Side-chain swaps in a minibinder against a Francisella virulence factor

The target was a virulence factor from Francisella tularensis.

Target sequence: GSHMETKGVYLPKYSAELPPTDPSQVRVYNLQYQSDTQGNIGQVRTSTHVSNEKDFQKLCDKNLKEAIKLAAQHGAHEIKYICLYPEGQINELSSVQLRGYAFRD

Starting binder: LDLTPEQRAWAEKKLKKLVKRLKKKVDPKLHKYVDEMADAVMASAEVFDLAKRFKKVIKKFEKDFGKSGDKKKQKQFDRIIQSMIQLFYRIEDN

Co-folded model of the target and the binder:
Amino acid sequence: GSHMETKGVYLPKYSAELPPTDPSQVRVYNLQYQSDTQGNIGQVRTSTHVSNEKDFQKLCDKNLKEAIKLAAQHGAHEIKYICLYPEGQINELSSVQLRGYAFRD
Amino acid sequence: LDLTPEQRAWAEKKLKKLVKRLKKKVDPKLHKYVDEMADAVMASAEVFDLAKRFKKVIKKFEKDFGKSGDKKKQKQFDRIIQSMIQLFYRIEDN
């Protein structure tokens, strides 16, 4: 079975639907170093839950791939993201979360 | 952050614990950045405001250590930032 199950949700800022974009063309920035808010159309939140996986960067990468897809489906040209790691704890059931902000040109 | 007095007290307690833990793990020369970022967490209304405040601290770090190529301090600095943003979201989500 799947070892890295990723779930995601899109939280629109506006009610209007926008034409999807190509996920391969979405510009990706880490929110830690890129904070401009112009053009925000919504948020993406993803979580990757894996038994026995302790490579949190690998889980973050899986989160990011799903987040890019969701952002593109909702019309984004750009996503700014950050991954959130389990603090102070490593369990046999681990999850890594991502907070993303989708932007349209 | 728009916090009740109870939520603020809880957040300040969690932040104080995080500051203490980070200061034990990172080079003492980075302690000032831990303090500046902790202040920013409690002062910020939302994550984009937090990120703008962190950008100022990042510029100070780059001025102090950017030319040295010290990868160890860079990794520690990045850890401080990520830990503070994670706490900010935990506070915001409650």

All structures and binding effects described here were predicted by computer, not measured at the bench.

1. The first step was Q82E, in binder helix 4. Gln82 had hydrogen-bonded to the backbone of target Cys83 and rested against target Tyr85. Predicted affinity was far lower, and the starting design remained the current lead. The variant could not be placed reliably on the target, leaving no contacts to explain the loss.

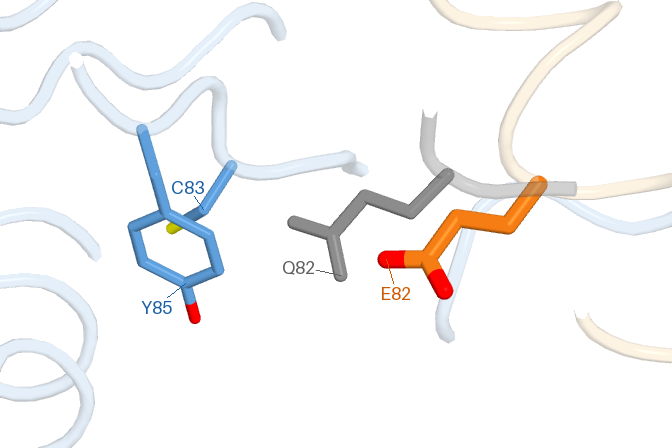
Q82E beside target Cys83 and Tyr85, with the old side chain gray, the new one orange and target residues blue. Throughout, dashed lines are the polar contacts of just the one model drawn; the description keeps to bonds found in a majority of the models.

2. I81A/Q86F altered two helix 4 residues: Ile81, which lay against target Gln32, and Gln86, which touched target Leu84 and hydrogen-bonded to the backbone of Tyr85. The calculation disfavored the pair, and it was dropped. The binding geometry was again uncertain. Phenylalanine cannot make glutamine's side-chain hydrogen bond, but either swap could have been responsible.

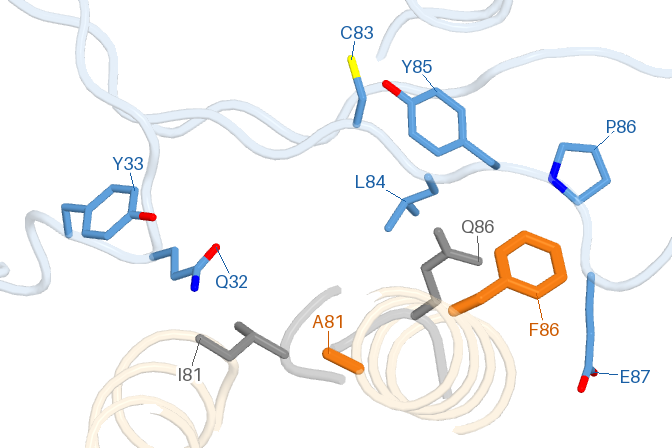
I81A/Q86F with target Gln32, Tyr33 and the stretch from Cys83 to Glu87.

3. In I58Q/Y89F, helix 3 gave up Ile58, which leaned on target Tyr33. Helix 4 gave up Tyr89, which contacted target Leu84 and Arg99 and hydrogen-bonded to Tyr101. Predicted binding was improved, and this design became the current lead. Gln58 only grazed Tyr33, and binder Asp78 lost its hydrogen bond to that tyrosine. Phe89 stayed against Leu84 and Arg99 without the bond to Tyr101. A wholly nonpolar ring may suit this spot, though the contacts did not explain the gain or show which swap produced it.

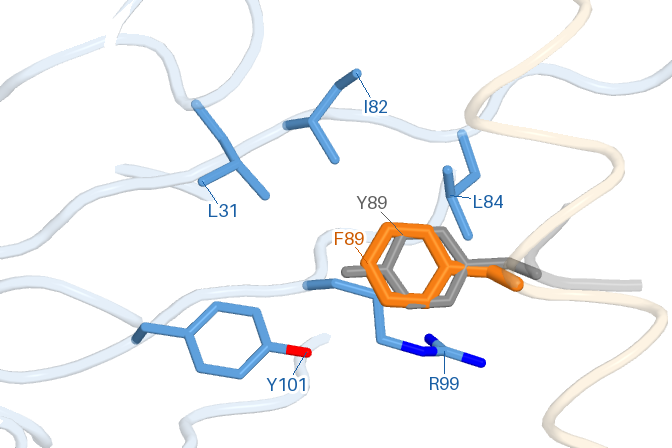
Y89F among target Leu31, Ile82, Leu84, Arg99 and Tyr101.

4. A51Q/Q82S enlarged Ala51 of helix 3, which just brushed target Leu31, and shortened Gln82, the partner of target Cys83 and Tyr85. Predicted binding was essentially unchanged, so the current lead stayed. Gln51 hydrogen-bonded to the backbone of target Leu31 and Gln34 and touched Leu31 and Ser35. Ser82, however, lost the Cys83 bond, and binder Val47 and Phe48 came away from Leu31. Gains and losses may have cancelled.

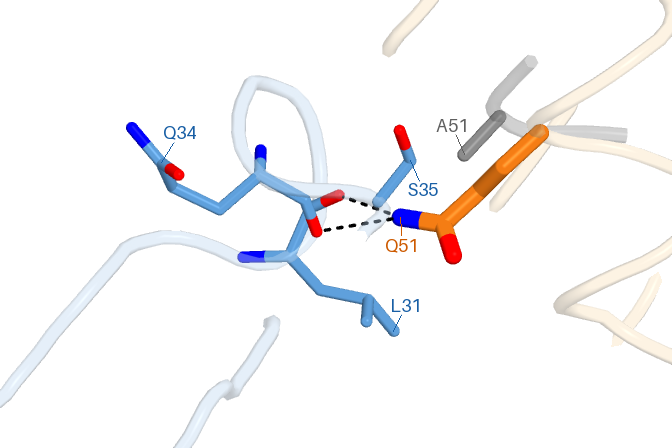
A51Q next to target Leu31, Gln34 and Ser35.

5. Q82Y put an aromatic ring in place of Gln82, again removing the amide that bonded to target Cys83 beside Tyr85. The calculation showed no real preference, and the swap was not kept. Tyr82 preserved both interactions and added contact with target Ile82, while binder Asp78 regained its bond to target Tyr33. The site apparently had room for a ring, but extra contact did not translate into higher predicted affinity.

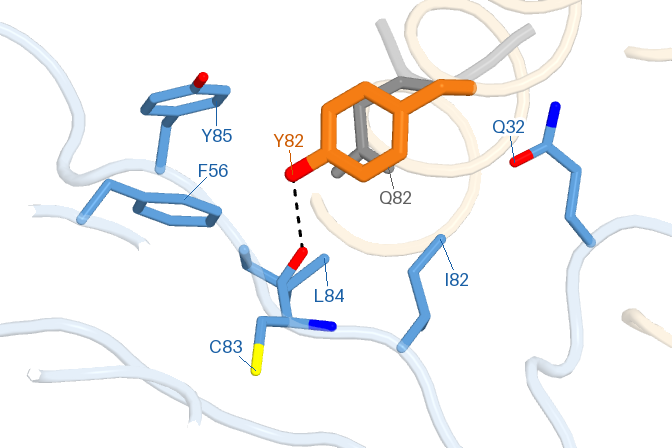
Q82Y with target Gln32, Phe56 and residues Ile82 to Tyr85.

6. F89P replaced the helix 4 ring that sat against target Leu84 and Arg99. This was predicted to impair binding severely and was discarded. Pro89 still touched both residues, so the identity of its neighbors did not explain the drop. Proline offers much less surface than phenylalanine and lacks the backbone NH that a helix needs, and either shortcoming could have mattered.

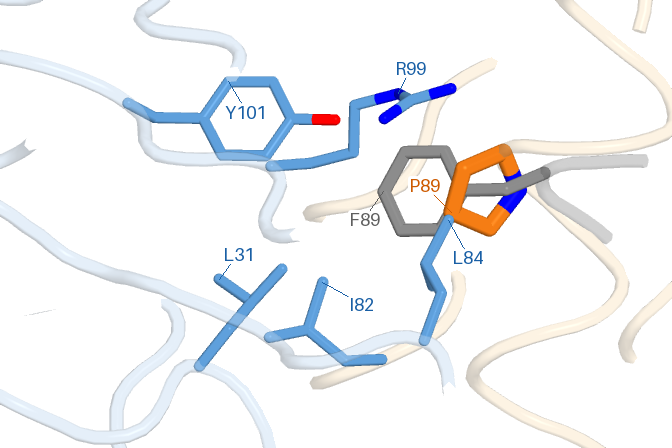
F89P facing target Leu31, Ile82, Leu84, Arg99 and Tyr101.

7. I85L/R90A changed Ile85, which lay against target Gln32 and Ile82, and Arg90, which in the current lead scarcely reached target Glu87. Both were in helix 4. Predicted affinity stayed about level, and neither swap was adopted. Leu85 kept only the Ile82 contact, and Ala90 had no lasting partner. Leucine preserved the hydrophobic bulk, and the arginine had probably contributed little in this design.

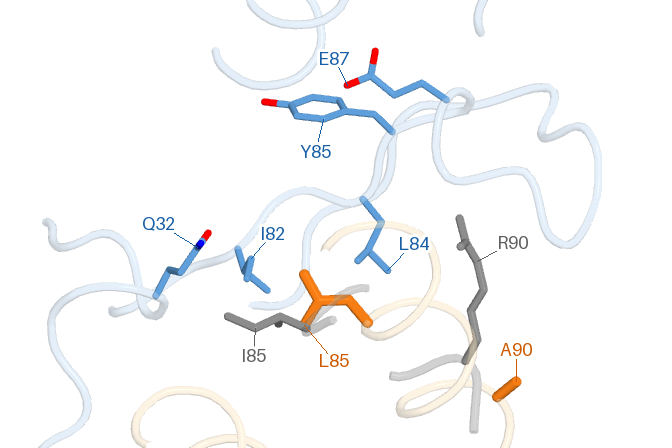
I85L/R90A near target Gln32, Ile82, Leu84, Tyr85 and Glu87.

8. The next step was F48Y/D78G/F89A. Phe48, in helix 3, nestled among target Leu31, Ser35, Thr37, Tyr101 and Phe103. Asp78 had no persistent partner, and Phe89 covered target Leu84 and Arg99. Predicted binding was sharply reduced, and the current lead stood. Tyr48 lost Ser35 and Phe103 while picking up target Lys80, Gly78 made no lasting contact, and Ala89 hardly reached its neighbors. Disturbing both aromatic contacts was a plausible cause, although glycine could also have loosened helix 4.

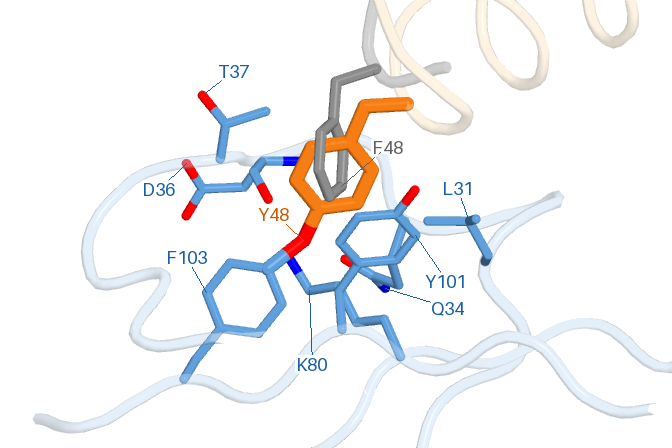
F48Y amid target Leu31, Thr37, Lys80, Tyr101 and Phe103.

9. F48S/R90N put small polar residues in place of Phe48, in its niche by target Leu31, Tyr101 and Phe103, and of Arg90, at the fringe near target Glu87. The pair was expected to reduce affinity and was set aside. Ser48 merely skimmed target Ser35 and Thr37, Asn90 found no stable partner, and binder Val47 lost Leu31. Since removing Arg90 had been tolerated in step 7, the missing ring was the likelier cause.

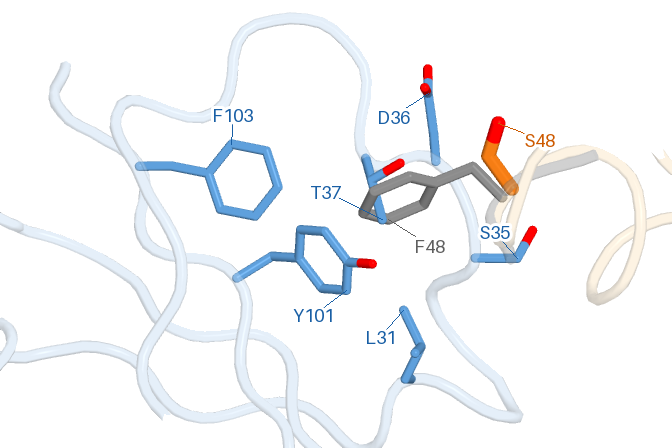
F48S with target Leu31, Ser35, Thr37, Tyr101 and Phe103.

10. Q86I/D93Q concerned two polar residues of helix 4. Gln86 touched target Leu84 and hydrogen-bonded to Glu87 and the Tyr85 backbone, while Asp93 formed a salt bridge with target Arg99. Predicted affinity was lower, so both swaps were left behind. Ile86 retained only the Leu84 contact, and neutral Gln93 made only glancing contact with Arg99. A salt bridge from binder Arg21 to target Glu87 also disappeared. These lost polar links probably mattered, but their shares could not be separated.

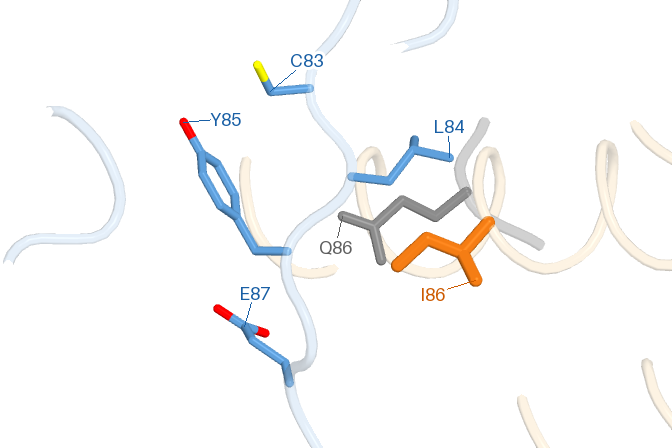
Q86I alongside target Cys83, Leu84, Tyr85 and Glu87.

11. I81A was now tried alone, trimming the isoleucine that abutted target Gln32. The calculation favored it, making this the current lead. Ala81 touched both Gln32 and Tyr33. Binder Phe54 and Phe77 also closed on Tyr33, and Ala51 reached target Gln34, although the Arg21 salt bridge and the contact between binder Gln82 and target Tyr85 were lost. The smaller side chain seemed to let this target loop settle between helices 3 and 4. The result also cast suspicion on Q86F in step 2, albeit in a different background.

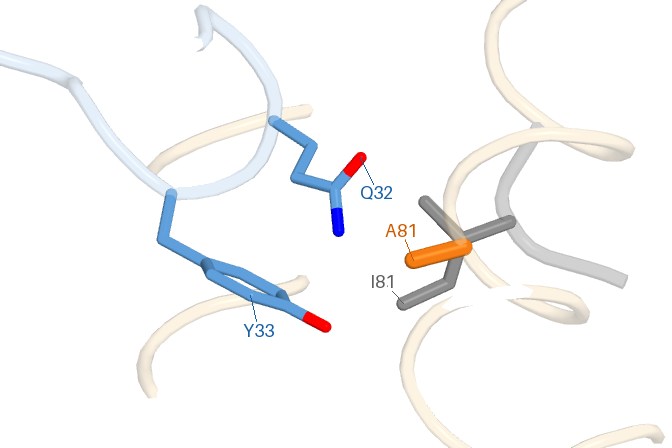
I81A beside target Gln32 and Tyr33.

12. K52L/K55M exchanged two helix 3 lysines for hydrophobic residues. Lys52 had rested on target Ser35, and Lys55 had only brushed target Tyr33. The swaps were predicted to impair binding and were not retained. Leu52 held on to Ser35 and Met55 made fuller contact with Tyr33, while binder Gln86 slipped off target Tyr85. These contacts gave no clear explanation. Lysine may simply have suited a partly exposed edge near the acidic target Asp36.

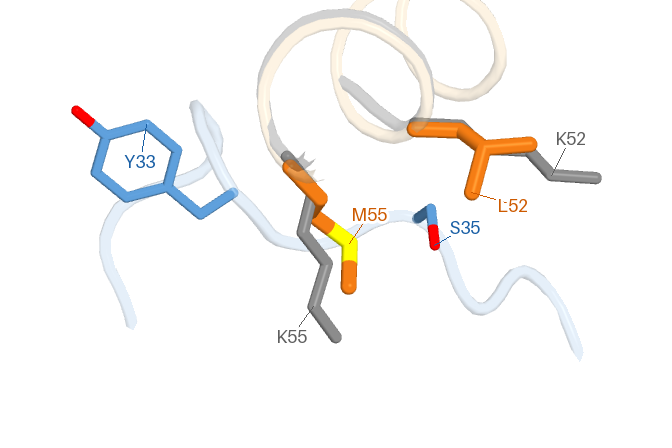
K52L/K55M by target Tyr33 and Ser35.

13. A51V/Q86E/F89G spanned both contact helices. Ala51 had met target Tyr33 and Gln34, and Gln86 had touched target Leu84 and Tyr85, bonding to the latter's backbone. Phe89 by now reached target Leu31, Ile82, Leu84 and Arg99. Predicted binding was reduced, leaving the current lead in place. Val51 added Ser35, but Glu86 touched only Ile82, Gly89 had almost no contact, and binder Gln82 lost its bond to target Cys83. A weakened grip by helix 4 probably outweighed any benefit from valine.

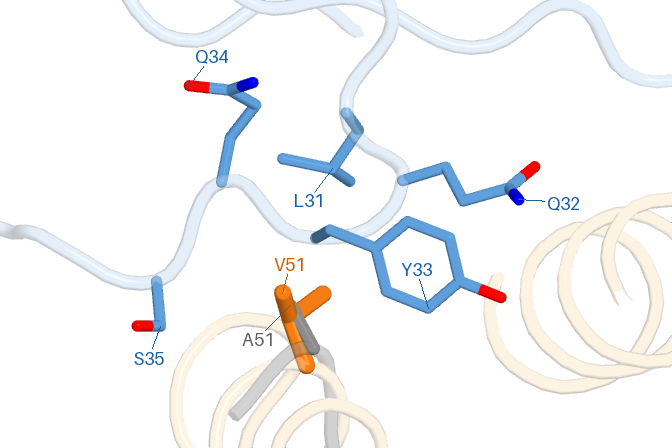
A51V against the target loop from Leu31 to Ser35.

14. F48N/Q82L/R90S removed the Phe48 ring from its site by target Tyr101 and Phe103. It also replaced Gln82, which touched target Ile82 and bonded to the Cys83 backbone, and Arg90, which now bonded to the target Tyr85 backbone and lay along Glu87. The calculation strongly disfavored the combination, and it was abandoned. No dependable binding arrangement emerged. Losing the ring along with both hydrogen-bonding side chains may have left too little to position the binder.

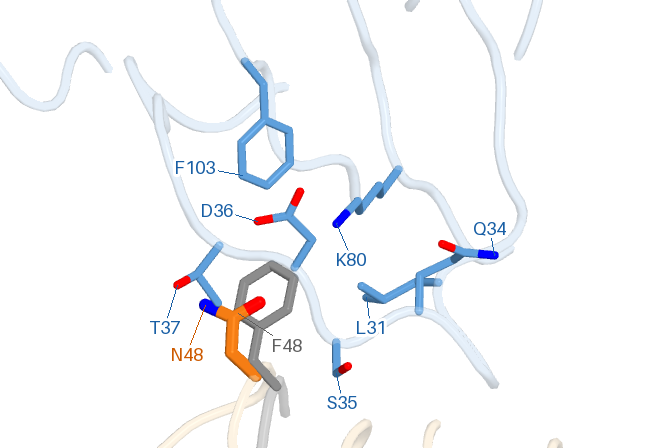
F48N with target Leu31, residues Gln34 to Thr37, Lys80 and Phe103.

15. E62Q/Q82E/I85L combined a swap at Glu62, a helix 3 residue with no regular target partner, with two seen before. Gln82 had touched target Ile82 and bonded to the Cys83 backbone, and Ile85 had contacted target Gln32 and Ile82. Predicted affinity was higher, and all three swaps entered the current lead. Gln62 stayed clear of the target, Glu82 kept Ile82 without the hydrogen bond, and Leu85 extended its contacts to target Leu31. Binder Phe54 gained Gln32, while Phe48 released Leu31 and Gln86 left target Tyr85. The interface appeared to have resettled, perhaps helped by the earlier trimming at position 81, but no single swap could be credited. The contrast with steps 1 and 7 showed how much a swap's effect could depend on the surrounding sequence.

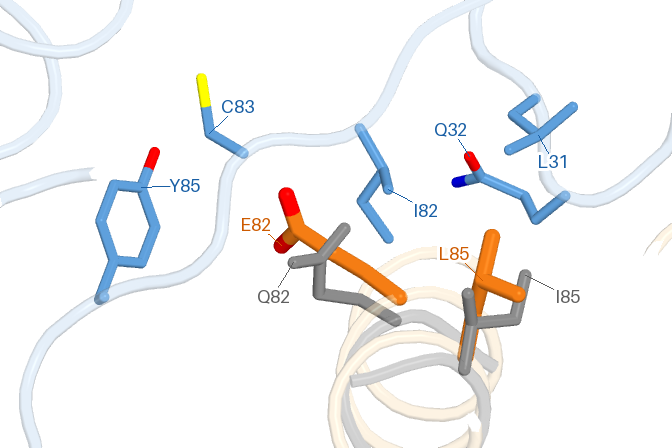
Q82E/I85L with target Leu31, Gln32, Ile82, Cys83 and Tyr85.

16. In F48K/D78N/F89L, the outgoing Phe48 had contacted target Ser35, Thr37, Tyr101 and Phe103. Asp78 had hydrogen-bonded to target Tyr33, and Phe89 had spanned target Leu31, Ile82, Leu84 and Arg99. The set was expected to reduce affinity greatly and was not carried forward. Asn78 kept the hydrogen bond, but Lys48 touched only Thr37, and Leu89 only Leu84 and Arg99. Binder Ala51 and Lys52 also lost contacts with the target loop. A new salt bridge from binder Lys14 to target Glu87 evidently did not compensate for what was probably the main damage, the loss of both rings.

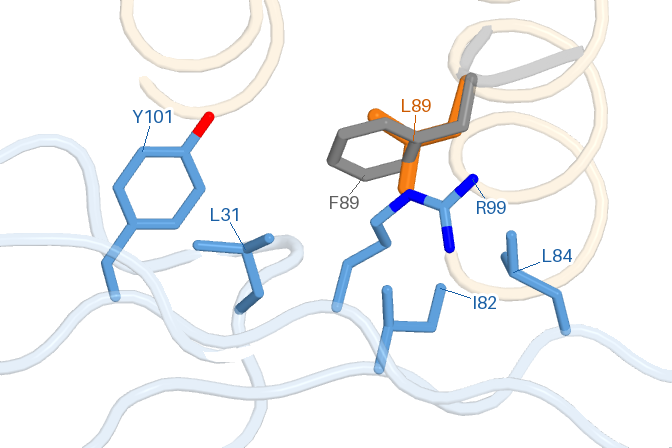
F89L among target Leu31, Ile82, Leu84, Arg99 and Tyr101.

The best design was that of step 15, carrying I58Q/E62Q/I81A/Q82E/I85L/Y89F. Its predicted affinity was far higher than that of the starting binder, and its interface was modelled with confidence.

Final binder: LDLTPEQRAWAEKKLKKLVKRLKKKVDPKLHKYVDEMADAVMASAEVFDLAKRFKKVQKKFQKDFGKSGDKKKQKQFDRIAESMLQLFFRIEDN

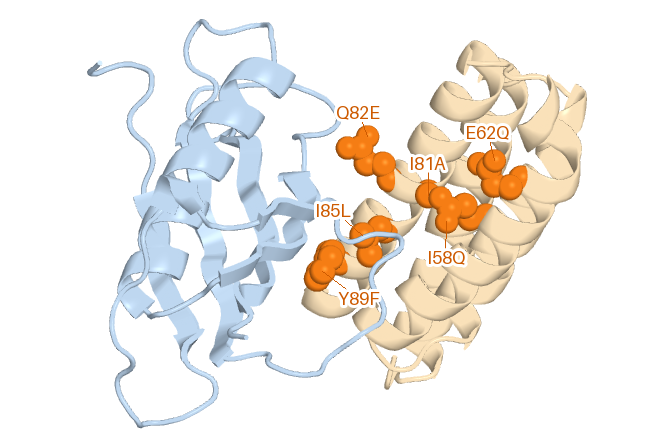
The final complex, with the target pale blue, the binder pale orange and the side chains that differ from the start shown as orange spheres.

For this target, the predictions favored two phenylalanine anchors: binder Phe48 against target Tyr101 and Phe103, and binder Phe89 across target Leu31, Ile82, Leu84 and Arg99. Every design that replaced either was disfavored, although only F89P was tested alone. Between them, binder Val47 and Leu85 supplied aliphatic contact with target Leu31. The clearest single lesson was a small side chain at binder position 81, which appeared to let Phe54 and Phe77 gather around target Tyr33.

At the margins, the predictions favored keeping binder Gln86 for hydrogen bonding to the target backbone, Asp93 opposite target Arg99, and the lysines at 52 and 55, though this evidence came from combined swaps. Binder position 82 accepted varied side chains, with glutamate depending on context, and Arg90 was dispensable in one background despite its final salt bridge to target Glu87. The changes to avoid were shrinking either anchor or making it polar, placing proline at 89, and trading polar edge residues for hydrophobic ones.